# Mutating a nanobody against Cas2

The target is the CRISPR-associated endoribonuclease Cas2 from Alphaproteobacteria.

Target sequence: MALFVISYDLHNQRDYPRIWQRLEELGAAKLLESLWLLDINNSTTEVRDHLKSYIDQDDSLAVIELKQGSMWATVRAMPNGINWLKQHLRS

Starting nanobody, numbered sequentially along the chain: QVQLQESGGGLVQAGGSLRLSCAVSGSGIRIGFIGWYRQAPGKQREFVASINSGGKIIYRDSVKGRFTISRDNAKNTVYLQMNSLKPEDTAVYYCNALITDYNLGGARTLYWGQGTQVTVSS

Predicted structure:
Amino acid sequence: MALFVISYDLHNQRDYPRIWQRLEELGAAKLLESLWLLDINNSTTEVRDHLKSYIDQDDSLAVIELKQGSMWATVRAMPNGINWLKQHLRS
Amino acid sequence: QVQLQESGGGLVQAGGSLRLSCAVSGSGIRIGFIGWYRQAPGKQREFVASINSGGKIIYRDSVKGRFTISRDNAKNTVYLQMNSLKPEDTAVYYCNALITDYNLGGARTLYWGQGTQVTVSS
């Protein structure tokens, strides 16, 4: 299992429901409006290539792998993302 | 070892029908969502239809009423029944699934099949 931070910049409002739904189906946890956290057994490029199908060619997407034991801090972040951080990174 | 194998593609006249199958091989697994994507030459791969573990089905608008996704849990197989086919449906169709593998401690992995060609002639 690998841990990922996923963030995007979308230029078309219609793209949000598509990428949100797929991220939810992957079991990702939303931390901020455009920042999600995911644990999955795929490479960074496999995750990027899967999610690329849900954005337009003028949109941006980043997928960054987190190392086990990475530190974190938040202010007014979303509860599901905070719970994900506590579960996966608190050690 | 988990693998996805598509079958059922081919050449068909406009207005015709095809049934695609995606067989998921492996024991000790659970299928989360599974669905179909397609890619025509020179175009981006696009979503077609999916069914999740709770049975929720989603279709691309352009295929609603013509395509039906279904699942046979006993065979770990998903089907795409494609009726009233049009030349614009010509593409390579890919199966894609989120799989939980209990032999690997419940690891969740995205798998893609190799694709099956569908060609609709006018």

Every structure and binding outcome here was predicted by a model, and none was measured in the lab.

## Round 1: T109I

In the nanobody's CDR3, T109 lay against target N41 and hydrogen-bonded to it, backbone included. Swapping it for isoleucine left predicted affinity about level, so the starting design remained the reference, the best so far. I109 kept the packing without the hydrogen bonds. A new bond from nanobody Q44 to the backbone of target K52 may have compensated.

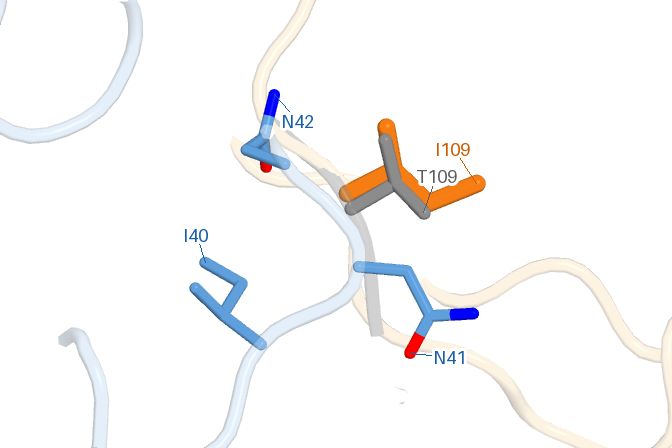
T109I beside target I40, N41 and N42, with the old side chain gray, the new one orange and target residues blue. Only one of the repeated predictions is pictured each time, with dashes for its possible hydrogen bonds; a bond that most other predictions lack is treated as absent in the text.

## Round 2: A107V

A107, also in CDR3, rested against target N41. Valine was predicted to strengthen binding and entered the reference. It touched target M1 as well as N41, so the gain may have come from a little extra nonpolar contact.

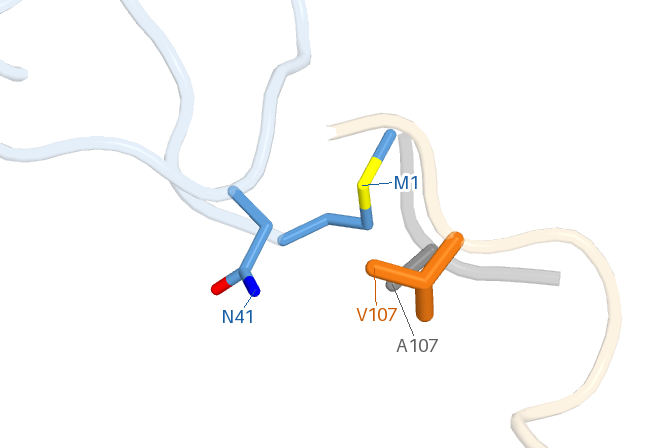
A107V with target M1 and N41.

## Round 3: L98K

CDR3's L98 sat against L26, on a target helix. With lysine there, predicted affinity fell sharply. The model could not place the nanobody reliably, plausibly because a charge is costly to bury against leucine.

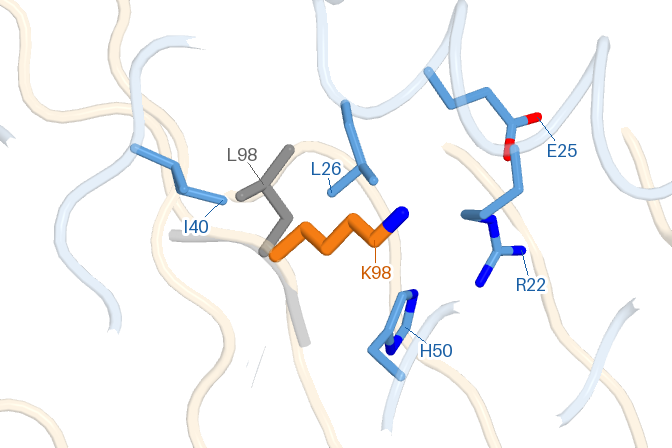
L98K overlaid on the reference pose, near target L26, I40 and H50.

## Round 4: N52R + V107F

N52 in CDR2 hydrogen-bonded to target E25, while V107 touched M1 and N41. Together, the mutations were expected to hurt. R52 met E25 without forming a salt bridge, F107 kept only M1, and contacts with target Q21, R22 and H50 vanished elsewhere. Either bulkier residue could have disturbed the fit.

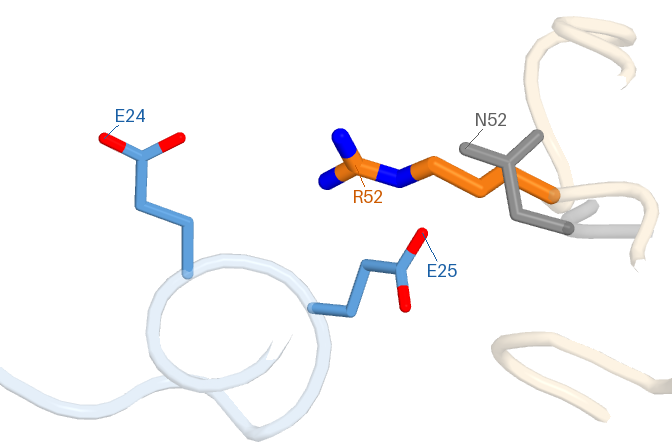
N52R with target E24 and E25.

## Round 5: N52S + I58F

This pair changed two CDR2 residues: N52, bonded to target E25, and I58, which leaned on Q21. Predicted binding hardly moved, and neither was kept. S52 only grazed E25, while F58 maintained contact with Q21. The E25 hydrogen bond may be dispensable, unless phenylalanine masked its loss.

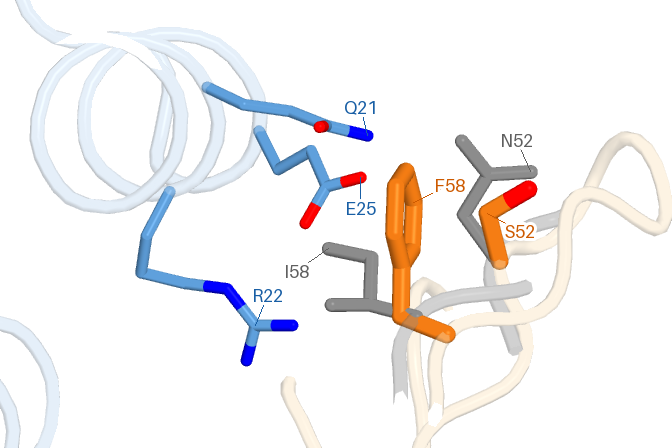
N52S + I58F with target Q21, R22 and E25.

## Round 6: T109V

T109 still touched and hydrogen-bonded to target N41. Valine, similar in shape but lacking the hydroxyl, was predicted to weaken binding. The packing survived and the bond did not. That suggests the hydroxyl is useful, although isoleucine had done without it in round 1, perhaps helped by the Q44 contact.

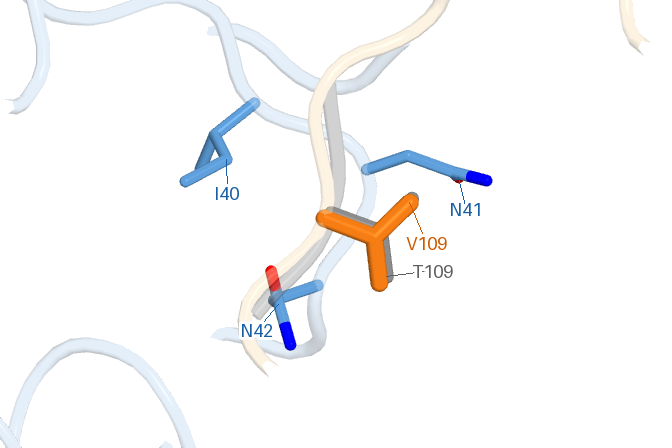
T109V with target I40, N41 and N42.

## Round 7: T109V + L110Q

Next to T109 and its bond to target N41, L110 nestled among L26, I40, N42 and H50, with its backbone bonded to N42. Mutating both sent predicted affinity steeply down, and no dependable binding arrangement emerged. The drop exceeded that for T109V alone, suggesting that polar glutamine suited this largely nonpolar spot poorly.

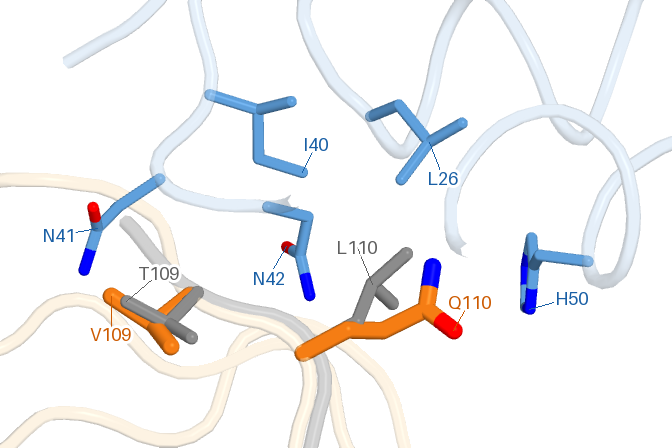
T109V + L110Q overlaid on the reference pose, near target L26, I40, N41, N42 and H50.

## Round 8: I58E

I58, resting on target Q21, became glutamate. This was expected neither to help nor to hurt, and the reference stood. E58 scarcely reached Q21, so isoleucine's contact there probably contributed little.

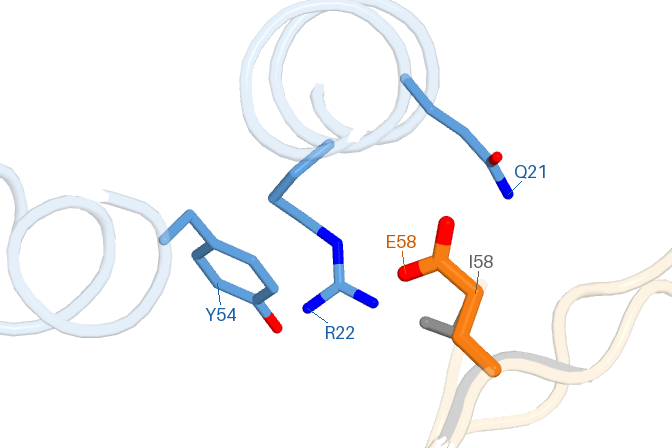
I58E with target Q21, R22 and Y54.

## Round 9: L110N

This time L110 alone was changed, at its site among target L26, I40, N42 and H50. Asparagine lowered predicted affinity. The backbone bond to N42 held, but the side-chain packing disappeared, as did nanobody N96's hydrogen bond to H50. A shorter, polar residue apparently could not fill leucine's place.

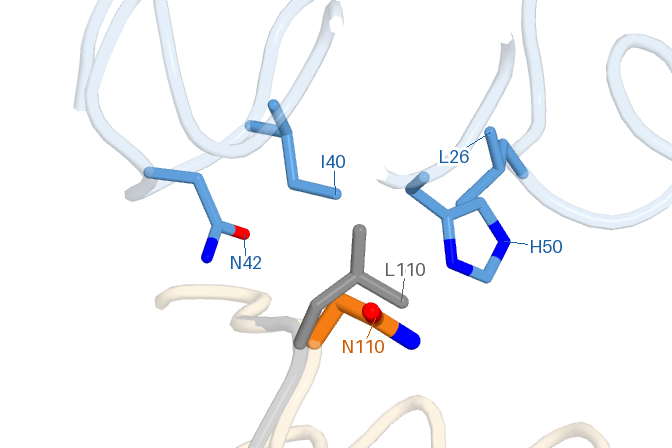
L110N with target L26, I40, N42 and H50.

## Round 10: I58Y

Tyrosine replaced I58 beside target Q21. Predicted affinity rose, and the reference now carried A107V + I58Y. The contacts do not explain the gain: Y58 only brushed Q21 and E25, and nanobody K56 and L110 each lost a contact.

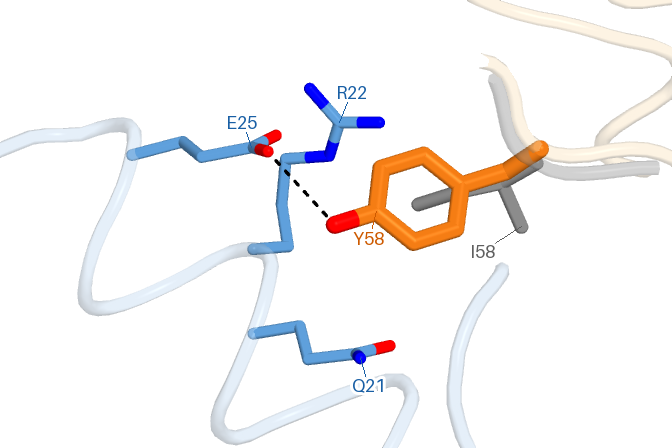
I58Y with target Q21, R22 and E25.

## Round 11: L98I

L98, lying on target L26, was exchanged for its isomer. The change was predicted to weaken binding greatly. I98 still touched L26, but F33 in CDR1 lost L26 and H50, and nanobody S50 lost its bond to R22, despite new contacts from N96 and W112. Branching closer to the backbone may have upset the surrounding packing.

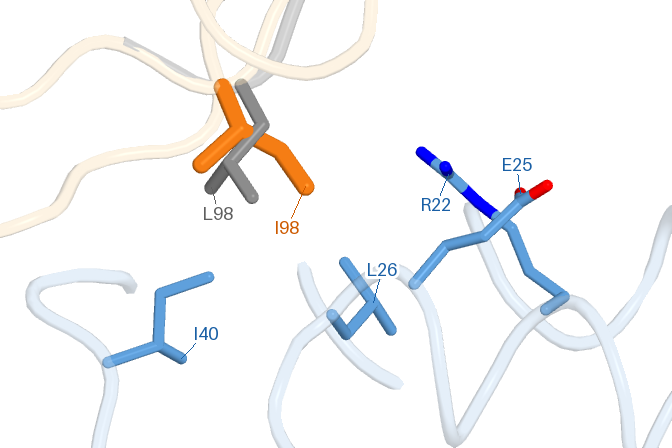
L98I with target R22, E25, L26 and I40.

## Round 12: N96K

N96 in CDR3 hydrogen-bonded to target H50. Lysine was expected to hurt, even though it kept that bond, added packing on H50 and came with a bond from nanobody Y58 to Q21. The contacts leave this unexplained, though partly burying a charge could be the cost.

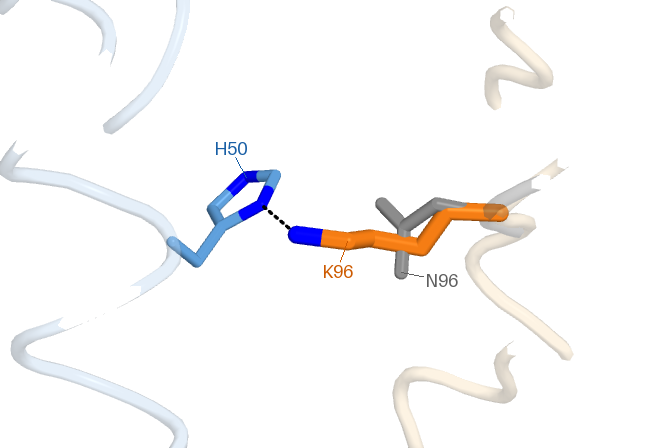
N96K with target H50.

## Round 13: V107I + R108K

V107 touched target M1 and N41. Its neighbor R108 touched M1, formed a salt bridge with D39 and hydrogen-bonded to the backbones of L26, D39 and N41. The pair made little difference to predicted affinity and was not adopted. I107 retained N41, while K108 preserved the salt bridge and the bonds to L26 and N41, suggesting either positive residue can serve.

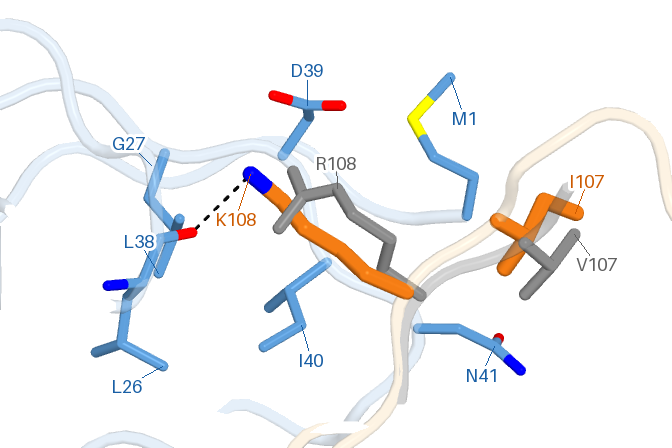
V107I + R108K with target M1, L26, D39, I40 and N41.

## Round 14: L110A

L110 now lay against target L26, I40 and H50. Trimming it to alanine caused a large fall in predicted affinity. Of its contacts, only the backbone bond to N42 remained. The nanobody also shifted, and its N52 let go of target E25. Leucine's bulk probably helped hold it in position.

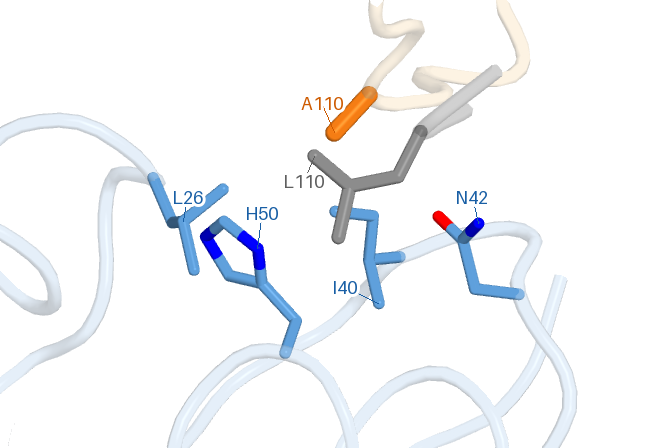
L110A with target L26, I40, N42 and H50.

## Round 15: I34T + L98F

I34 in CDR1 had no lasting contact with Cas2, whereas L98 sat on target L26. The combination was predicted to strengthen binding, and both joined the reference. T34 stayed clear of the target, but F98 reached I40 as well as L26, both of which L110 gave up. Nanobody Y37 and Y58 gained hydrogen bonds to R22 and Q21. The ring may cover this patch better, but neither mutation was tried alone.

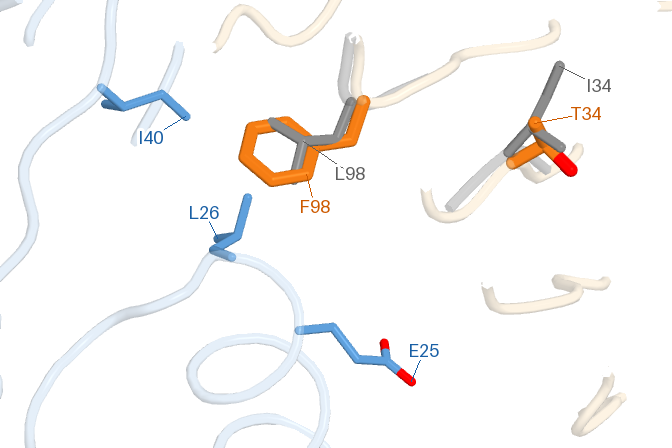
I34T + L98F with target E25, L26 and I40.

## Round 16: V107A

V107, touching target M1 and N41, was returned to alanine. Predicted binding was essentially unchanged, so valine stayed. A107 made only glancing contact with M1. Valine's advantage in round 2 therefore seems to have depended on the rest of the design.

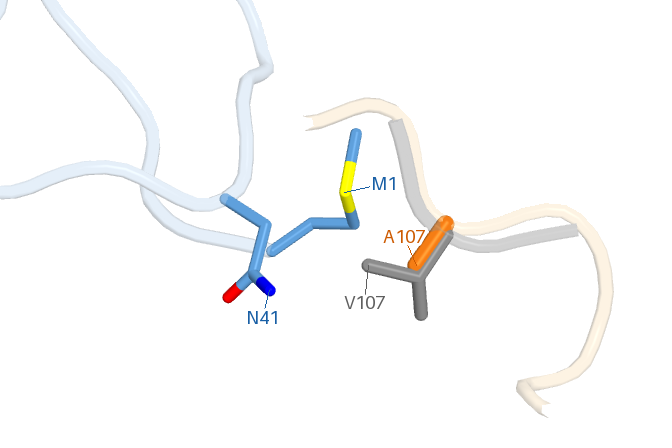
V107A with target M1 and N41.

## Round 17: F98R

F98 spanned target L26 and I40. Arginine was expected to hurt badly, and the model found no convincing way to seat the nanobody. As with lysine, the likely problem was a charge facing nonpolar side chains.

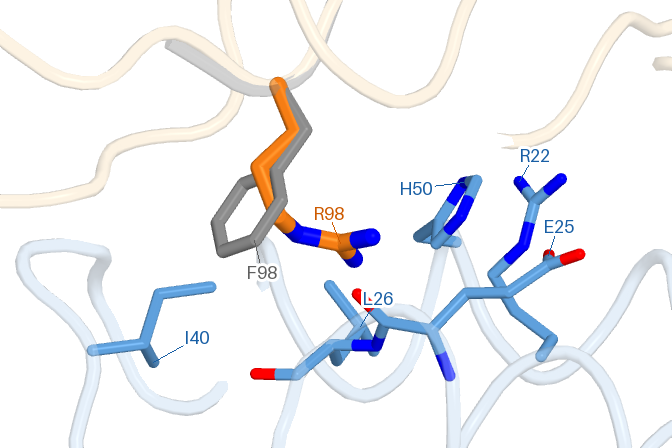
F98R overlaid on the reference pose, near target L26, I40 and H50.

## The final design

The best design came from round 15 and carried I34T + I58Y + L98F + A107V. It was predicted to bind far better than the starting nanobody, with a confidently modelled interface.

Final sequence: QVQLQESGGGLVQAGGSLRLSCAVSGSGIRIGFTGWYRQAPGKQREFVASINSGGKIYYRDSVKGRFTISRDNAKNTVYLQMNSLKPEDTAVYYCNAFITDYNLGGVRTLYWGQGTQVTVSS

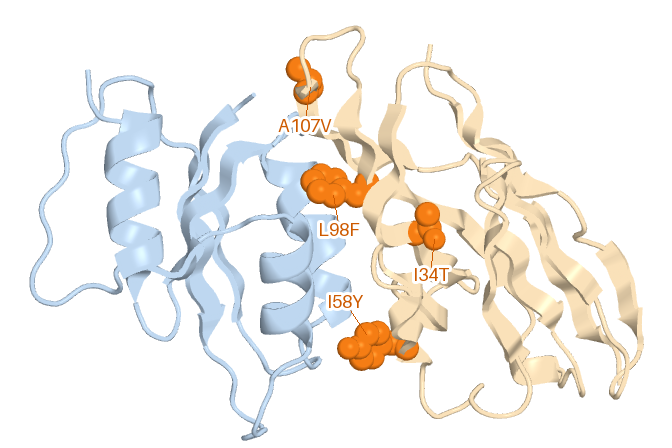
The final complex, with Cas2 pale blue, the nanobody pale orange and mutated side chains as orange spheres.

## What Cas2 wants from a binder

Above all, the predictions favor well-fitted hydrophobic side chains over target L26, I40 and H50. At nanobody position 98, that means leucine or phenylalanine, the latter tested only with I34T. At 110, it means leucine. They argue against positive charge or isoleucine at 98, and against small or polar residues at 110.

Around this patch, they favor polar partners: a positive residue at 108 for target D39, threonine at 109 for N41, and asparagine over lysine at 96 for H50. Tyrosine did best at 58, near target Q21. Position 107 was more forgiving, accepting alanine or valine, although the bulky N52R + V107F pair fared worse.

In the final model, nanobody F33 also covered target R22, E25 and L26, while framework residues Y37 and F47 met Y54, with Y37 hydrogen-bonding to both Y54 and R22. These aromatic residues were never mutated, so their importance is inferred from structure alone.